# Shaping a nanobody against a DUF2442 protein

The starting design is a 125-residue nanobody that sits against a DUF2442 domain-containing protein from Comamonadaceae, using all three of its binding loops, CDR1 to CDR3. The structures and the binding outcomes judged from them are computed, not measured. Numbering is sequential along each chain, not by an antibody scheme.

Target: MTETRPLLPRVTKVKTLDNFELLLEFKDGAVKSFDVKPYLEFPAFQRLKVGGMFAKAHVSHGTVVWDDMLDLAPETLYLKGVAHAGLPPMNQT

Starting nanobody: QVQLVESGGGLVQAGGSLRLACIASGRTFDIIGMAWFRQAPGKEREFVAAIPEVARSPYYGESVKGRFTISRDNAKNTVYLQMNRLKPEDTAVYFCAAYVKTEYYYGSSGREEFWGQGTQVTVSS

In silico complex, binder last:
């Protein structure tokens, strides 16, 4: 008996938000935000903090890319992204 | 709360290979990256390799590039370090680290670090 998960959707659109967050649209129509701040302390990501580099995010090959040397795993964006609709503000019960 | 258990250390001849594993348990969904560090007697802890969950590719310390490979299994709860062409200078205790997002806890770094107890690797000449 085999049950396989569907292939995870790829990113089709990205918009940079304030505070190192990304707004993402996926091939299945899902819209999610993703917080990049916790990753900025890894050496490969530190240059995102400088010179407006973060705002240069764009989609290439189904994921978010800044340049040839820095791109994201699209599975992580989909699995760890926060769905846009239906989330309450943090200060509500 | 994340617990890490390393395995795969031991004694090996120079030129040989070992594969370390680090199994994470607890609140593993919040892990944003895992890494290997090592510490030889009398030396400072040295970065070996890391694989941030969001990164397409891992990265390595200069002394191990081309010889060591970090990888993650599909479950993302286990990270491996394949160590090839081992040298006596690779002798050290190897520590696994996991990093957890702390958005809800107002941490100074925005992340929290968890460490395993270490596994000894000894490379004989």
């Amino acid at each position: 008996m085999t049950e396989t998960r569907p292939l995870l959707p790829r990113v089709t659109k990205v918009k940079t938000l304030d505070n190192f967050e990304l707004l993402l649209e996926f091939k299945d129509g899902a819209v999610k935000s993703f917080d990049v701040k916790p990753y900025l302390e890894f050496p490969a990501f530190q240059r995102l903090k400088v010179g407006g580099m973060f705002a240069k995010a764009h989609v290439s090959h189904g994921t978010v890319v800044w340049d040839d040397m820095l791109d994201l795993a699209p599975e992580t964006l989909y699995l760890k992204g926060v769905a846009h609709a239906g989330l309450p503000p943090m200060n509500q019960t | 709360q994340v617990q890490l258990v390393e395995s795969g250390g031991g004694l090996v001849q120079a030129g040989g290979s070992l594969r370390l594993a680090c199994i994470a348990s607890g609140r593993t969904f919040d892990i944003i990256g895992m890494a290997w560090f090592r510490q030889a007697p009398g030396k400072e802890r040295e970065f070996v390799a890391a694989i941030p969950e969001v990164a397409r590719s891992p990265y390595y310390g200069e002394s191990v590039k081309g010889r060591f490979t970090i990888s993650r299994d599909n479950a993302k709860n286990t990270v491996y370090l394949q160590m090839n062409r081992l040298k006596p200078e690779d002798t050290a205790v190897y520590f696994c680290a996991a990093y957890v997002k702390t958005e809800y806890y107002y941490g100074s770094s925005g992340r929290e670090e968890f460490w395993g107890q270490g596994t000894q690797v000894t490379v004989s000449s």

In CDR2, Val54 nestles among target Phe34, Tyr39, Phe45, Leu72 and Thr76, while Glu53 and Arg56 form salt bridges with target Lys80 and Asp71. CDR1 reaches target Pro38, Tyr39 and Lys80, and CDR3 lies along target Pro38, Glu41 and Phe42. Every substitution is in the nanobody, and each trial is compared with the current lead, the best design so far.

## The rim of the interface

Problem 1. What do Phe29Tyr in CDR1 and Glu53Asp in CDR2 do to the starting design?

Solution. Predicted binding is improved, and both are carried forward. Asp53 keeps glutamate's salt bridge to target Lys80 and backbone hydrogen bond to Thr76, and now rests against and hydrogen-bonds to Tyr39. Position 29 loses its backbone hydrogen bond and most contact with Lys80, so the shorter acid seems the likelier contributor.

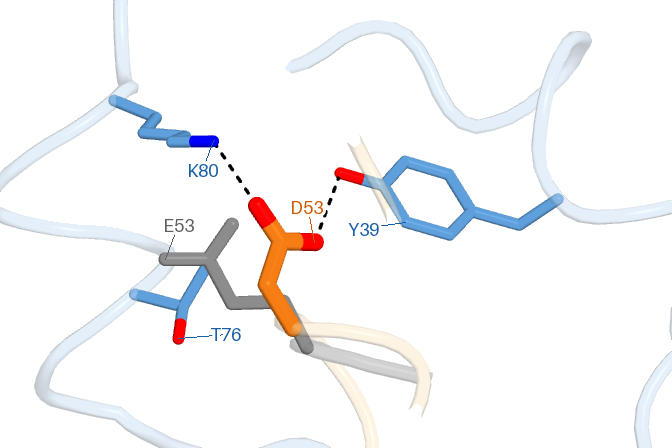
Glu53Asp beside target Tyr39, Thr76 and Lys80, with the old side chain gray, the new one orange and target residues blue. In every panel, a dashed line is a polar contact in that particular model; the text goes by what most predictions agree on, which may be fewer bonds.

Problem 2. How does the current lead respond to Tyr59Ser in CDR2 with Arg111Asn in CDR3?

Solution. Predicted affinity is much lower, so neither is kept. Tyr59 lay against target Ala44, and Arg111 against Pro38 and Glu41. Smaller side chains may leave those surfaces uncovered, but the variant cannot be placed reliably.

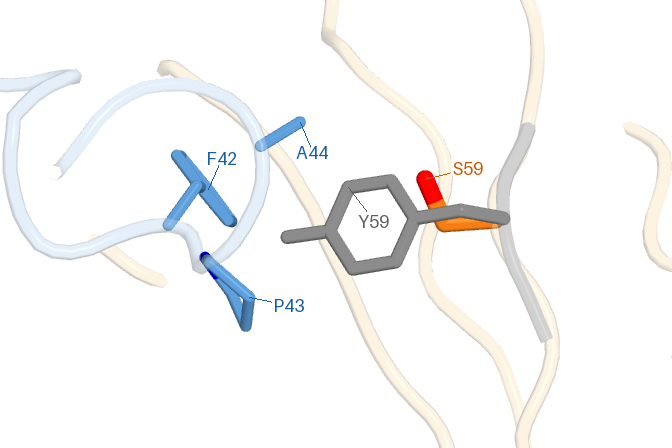
Tyr59Ser, laid onto the lead's pose, near target Phe42, Pro43 and Ala44.

Problem 3. What follows from Ile31Val in CDR1 with Arg111Gly?

Solution. The pair is expected to reduce affinity sharply and is dropped. No dependable complex emerges. Ile31 bonded to target Lys80 through its backbone, which valine retains, so removing the whole side chain at 111 is the more obvious suspect.

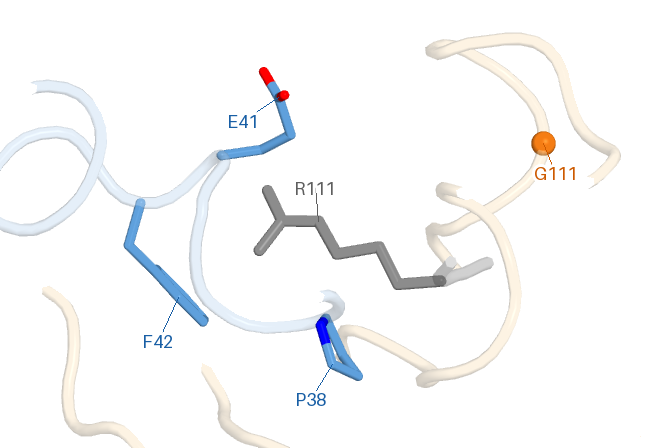
Arg111Gly, overlaid on the lead's pose, near target Pro38, Glu41 and Phe42.

Problem 4. How do Tyr29His and Tyr59Asp fare?

Solution. Predicted binding is greatly reduced, with no trustworthy pose, and the lead stands. Tyr29 only grazed target Lys80, whereas Tyr59 covered Ala44. A short, charged aspartate is probably a poor partner for alanine's methyl group.

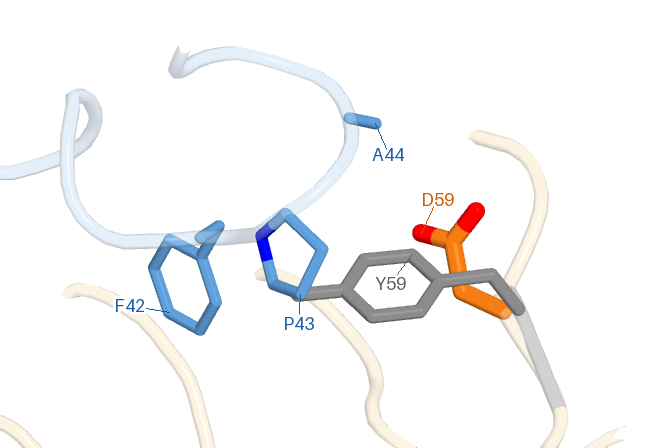
Tyr59Asp, laid onto the lead's pose, near target Phe42, Pro43 and Ala44.

## CDR2 and the aromatic patch

Problem 5. What is the effect of Ile31Glu with Arg56Lys in CDR2?

Solution. They are predicted to weaken binding severely and are set aside. Arg56 formed a salt bridge with target Asp71 and also touched Ala73. Lysine keeps the charge but lacks arginine's flat, multi-donor tip. With no reliable pose, the new charge at 31 could equally be responsible.

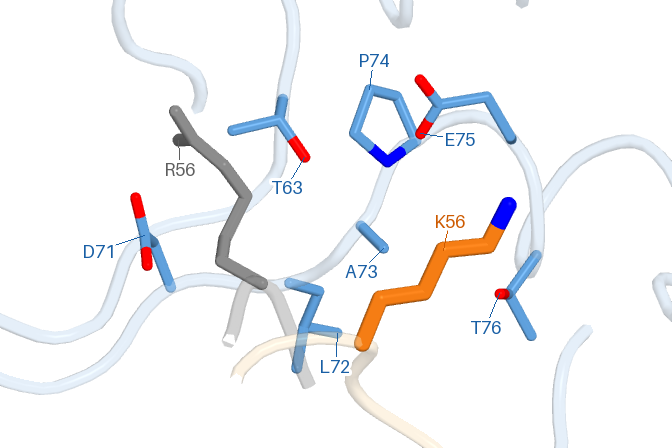
Arg56Lys, overlaid on the lead's pose, near target Asp71, Leu72 and Ala73.

Problem 6. What happens with Ile32Phe in CDR1 and Val54Thr in CDR2?

Solution. Predicted affinity is far lower, the binding mode is uncertain, and neither is retained. Threonine matches valine's shape but would put a hydroxyl in a largely hydrophobic target pocket. Phenylalanine may also crowd target Pro38 and Tyr39, where Ile32 rested.

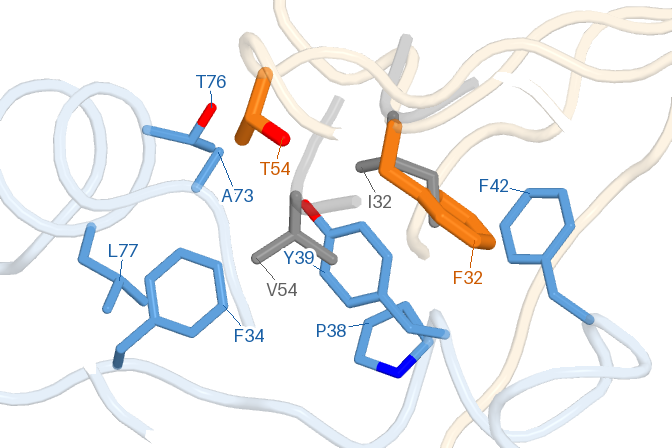
Val54Thr and Ile32Phe, laid onto the lead's pose, near target Phe34, Pro38, Tyr39 and Thr76.

Problem 7. What does Pro52Ile in CDR2 do alongside Arg111Asn?

Solution. The pair is expected to enhance affinity greatly, and both join the current lead. Proline touched only target Phe42, while isoleucine spans Tyr39, Phe42 and Phe45, plausibly burying more aromatic surface. Asn111 trades arginine's packing for a hydrogen bond to the target Pro38 backbone. It also appeared in trial 2, so that loss presumably depended on Ser59 or on the absence of Ile52.

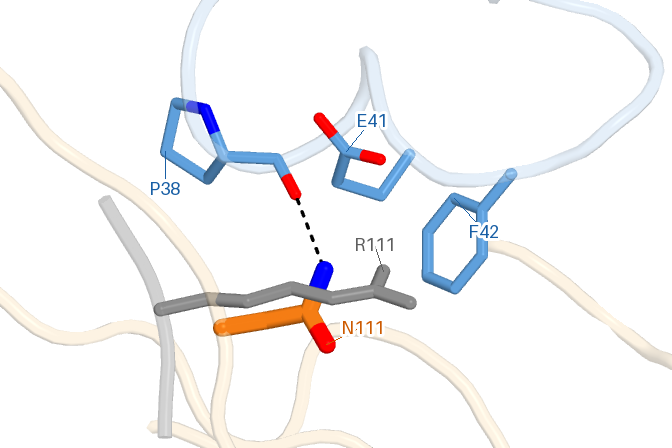
Arg111Asn beside target Pro38, Glu41 and Phe42.

Problem 8. How does the lead take Asp53Tyr with Ser109Ile in CDR3?

Solution. Predicted binding is much reduced, and both are discarded. No credible pose is found, but tyrosine cannot reproduce the salt bridge to target Lys80. Isoleucine likewise lacks a hydroxyl for the hydrogen bond that Ser109 makes to target Asp35 in the lead.

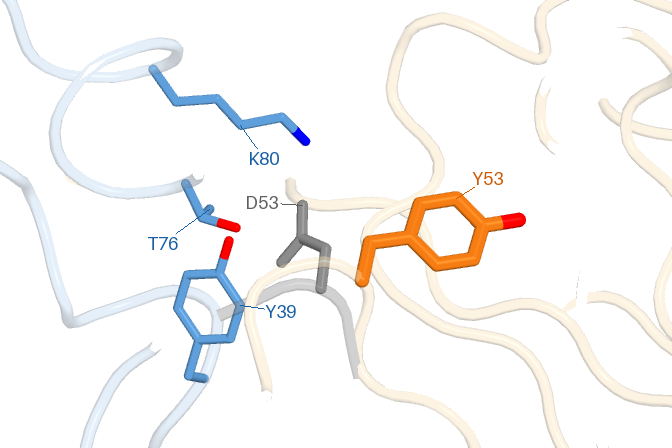
Asp53Tyr, overlaid on the lead's pose, near target Tyr39, Thr76 and Lys80.

Problem 9. What comes of Val54Met with Tyr99Val in CDR3?

Solution. This combination is predicted to weaken binding greatly, so the lead stays. Met54 reaches target Val36 but loses Thr76, suggesting that the longer chain fits the pocket differently. Val99 still touches target Phe42, though it offers less surface than an aromatic ring.

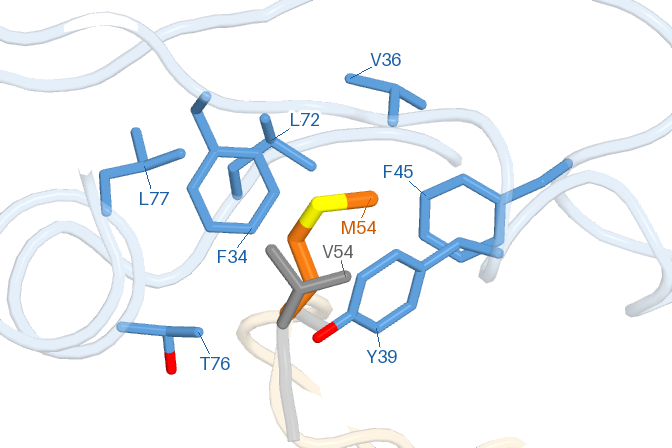
Val54Met among target Phe34, Val36, Tyr39, Phe45, Leu72 and Thr76.

## Around target Phe42 and Phe45

Problem 10. What do Gly33Ala in CDR1 and Tyr104Asp in CDR3 change?

Solution. Predicted affinity is higher, and both enter the current lead. Glycine had no steady contact, whereas alanine's methyl group meets target Phe42, as Asn111 now does too. Position 104 makes no steady contact before or after. Fuller coverage of Phe42 is the likely explanation, although neither substitution is tested alone.

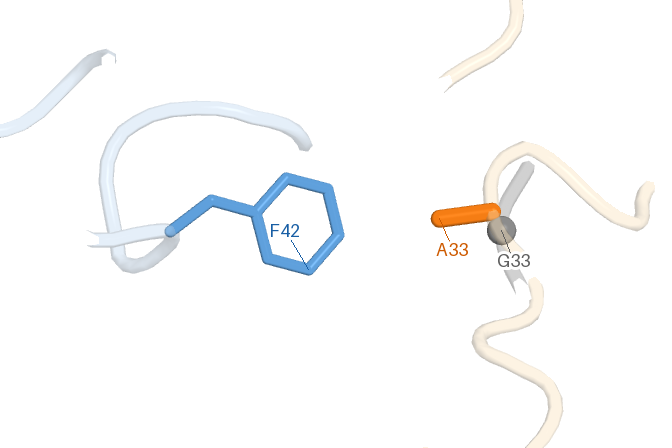
Gly33Ala beside target Phe42.

Problem 11. How do Val54Ile and Ser109Asn compare with the lead?

Solution. They are expected to reduce affinity and are not kept. Ile54 preserves most of valine's contacts, including the backbone hydrogen bond with target Ala73, but loses Leu77. Asn109 stays against target Lys37 and Pro38 without bonding to Asp35. Either loss could matter.

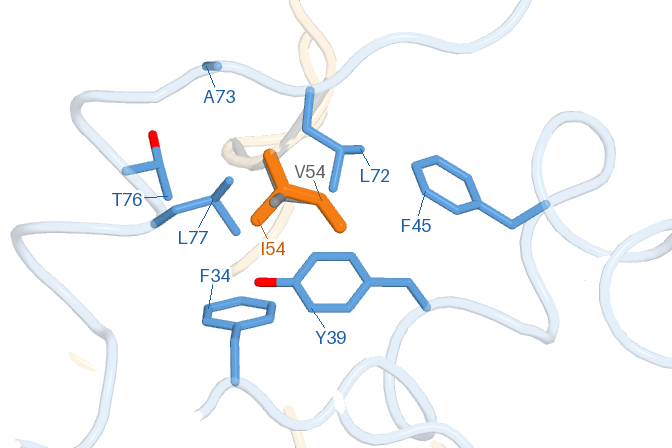
Val54Ile among target Phe34, Tyr39, Phe45, Ala73 and Leu77.

Problem 12. What results from Ile52Phe with Tyr59Met?

Solution. Predicted binding is sharply reduced, leaving the lead unchanged. Met59 keeps target Ala44 and adds Phe45, but Phe52 loses Tyr39. Binder Ala33, Ala55 and Ser109 also lose touch with target Phe42, Phe45 and Lys37, respectively, as though the bulky ring props the surfaces apart.

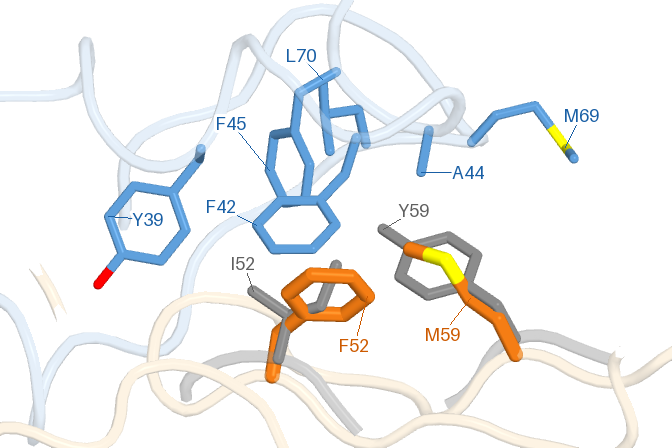
Ile52Phe and Tyr59Met near target Tyr39, Phe42, Ala44 and Phe45.

Problem 13. What about Val54Gln with Lys101Thr in CDR3?

Solution. Predicted affinity is much lower, and the pair is dropped. The variant has no convincing placement. Glutamine would bring a polar amide into valine's hydrophobic pocket, and threonine may be too short to reach target Pro38 as Lys101 did.

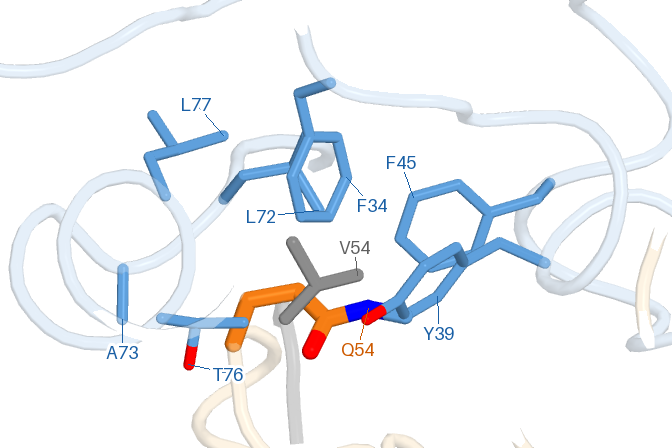
Val54Gln among target Phe34, Tyr39, Phe45, Leu72 and Leu77.

Problem 14. How does the interface respond to Ile32Thr and Ile52Leu?

Solution. They are predicted to weaken binding considerably, and both isoleucines stay. Thr32 keeps target Tyr39 but loses Pro38 and Phe42, while Leu52 loses Tyr39. Binder Arg56 also loses its backbone hydrogen bond with target Asp71. New bonds to target Lys80 and Glu41 apparently cannot offset the thinner hydrophobic packing.

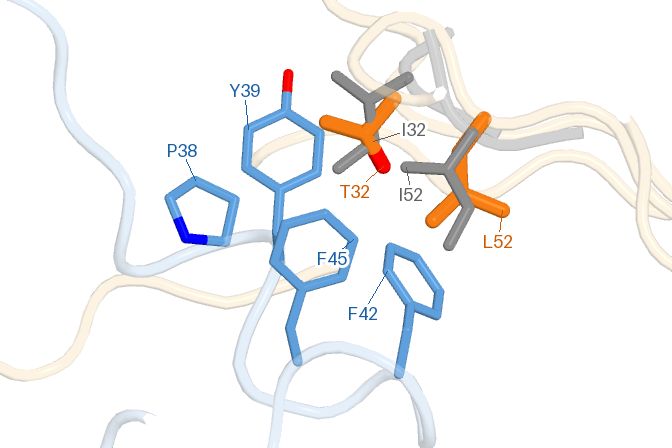
Ile52Leu and Ile32Thr near target Pro38, Tyr39, Phe42 and Phe45.

## Target Tyr39 and its neighbours

Problem 15. What do Asp53Phe and Val54Pro do together?

Solution. Predicted binding is greatly reduced, so neither is adopted. Phe53 retains only the backbone hydrogen bond to target Thr76, giving up Tyr39 and Lys80. Pro54 loses target Phe45, Leu72 and Leu77. Binder Asp104 also comes close to target Asp35, where like charges may repel.

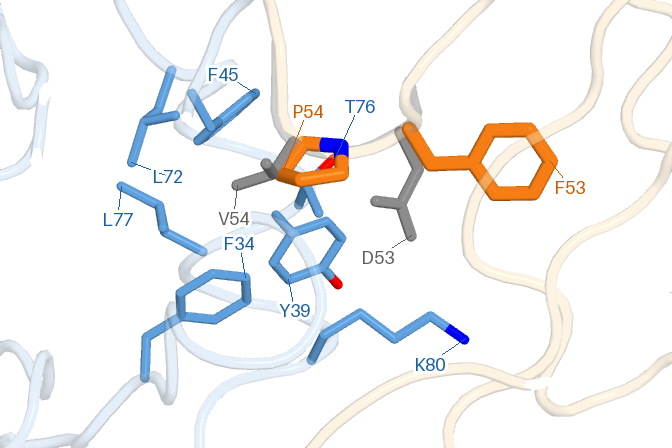
Val54Pro and Asp53Phe near target Tyr39, Phe45, Leu72, Leu77 and Lys80.

Problem 16. How does Val54Gln fare when paired with Tyr99Ile?

Solution. The pair is expected to reduce affinity steeply and is discarded. As in trial 13, no reliable complex forms, which casts suspicion on the shared glutamine. Removing the ring that Tyr99 laid against target Phe42 may contribute.

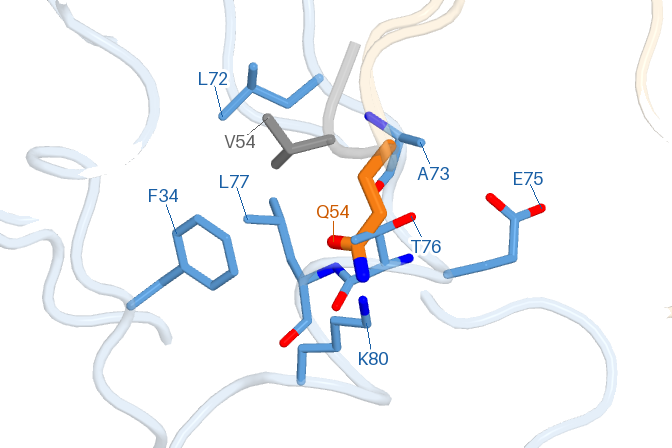
Val54Gln, laid onto the lead's pose, near target Phe34, Leu72, Ala73 and Leu77.

Problem 17. What is the effect of Ile31Gln with Ile32Val?

Solution. Predicted affinity is far lower, and the lead holds. Gln31 gains a backbone hydrogen bond to target Lys80, but the shorter Val32 loses Pro38. Binder Arg56 loses its backbone bond with target Asp71, and Asn111 shifts from target Phe42 toward Pro38 and Glu41. These modest changes do not fully explain so large a drop.

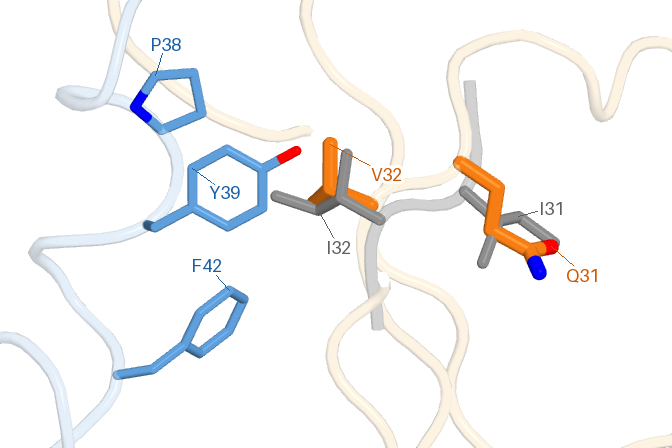
Ile32Val and Ile31Gln, with target Pro38, Tyr39 and Phe42.

Problem 18. What follows from Asp53Tyr with Gly110Arg in CDR3?

Solution. They are predicted to weaken binding and are not kept. Tyr53 loses the hydrogen bond to target Tyr39 and the salt bridge to Lys80. Arg110 merely brushes target Glu41, much as glycine brushed Pro38. Binder Ser109 releases target Asp35, and Asn111 leaves Phe42 for Glu41, apparently without making up the difference.

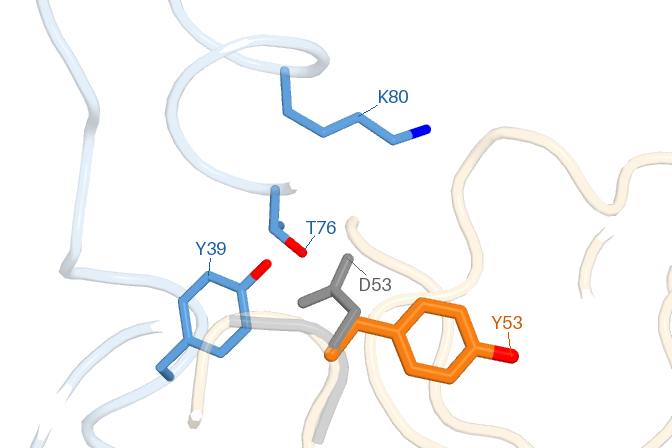
Asp53Tyr beside target Tyr39, Thr76 and Lys80.

## The whole interface

The best design comes from trial 10 and carries Phe29Tyr, Gly33Ala, Pro52Ile, Glu53Asp, Tyr104Asp and Arg111Asn. Its interface is modelled with confidence, and its predicted affinity is much higher than the starting design's.

Final nanobody: QVQLVESGGGLVQAGGSLRLACIASGRTYDIIAMAWFRQAPGKEREFVAAIIDVARSPYYGESVKGRFTISRDNAKNTVYLQMNRLKPEDTAVYFCAAYVKTEDYYGSSGNEEFWGQGTQVTVSS

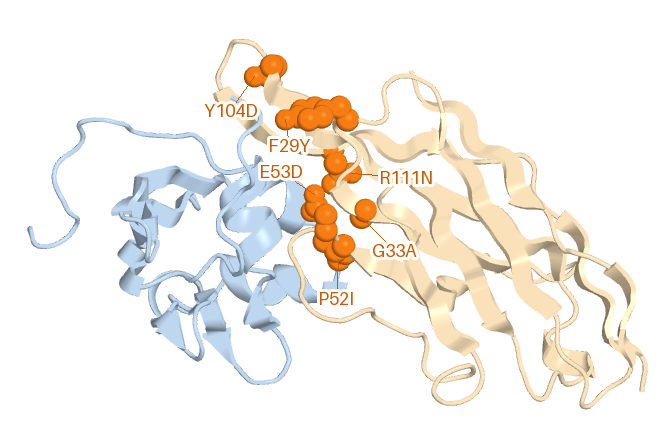
The final complex, with the target pale blue, the binder pale orange and side chains that differ from the start as orange spheres.

Substitutions came in pairs, so preferences at single positions are inferences. The predictions favor a compact hydrophobic core on target Tyr39, Phe42 and Phe45, built from isoleucines at binder positions 32 and 52, alanine at 33 and valine in the pocket reached by 54. Tyrosines at 59 and 99 cover target Ala44 and Phe42.

Around that core, they favor well-placed polar side chains: a short acid at 53 for target Tyr39 and Lys80, arginine at 56 for Asp71, serine at 109 for Asp35, and asparagine at 111, alongside Ile52, for the Pro38 backbone. They argue against aromatic rings at 32, 52 or 53, smaller residues at 32, small polar ones at 59, and polar, longer or proline replacements for Val54.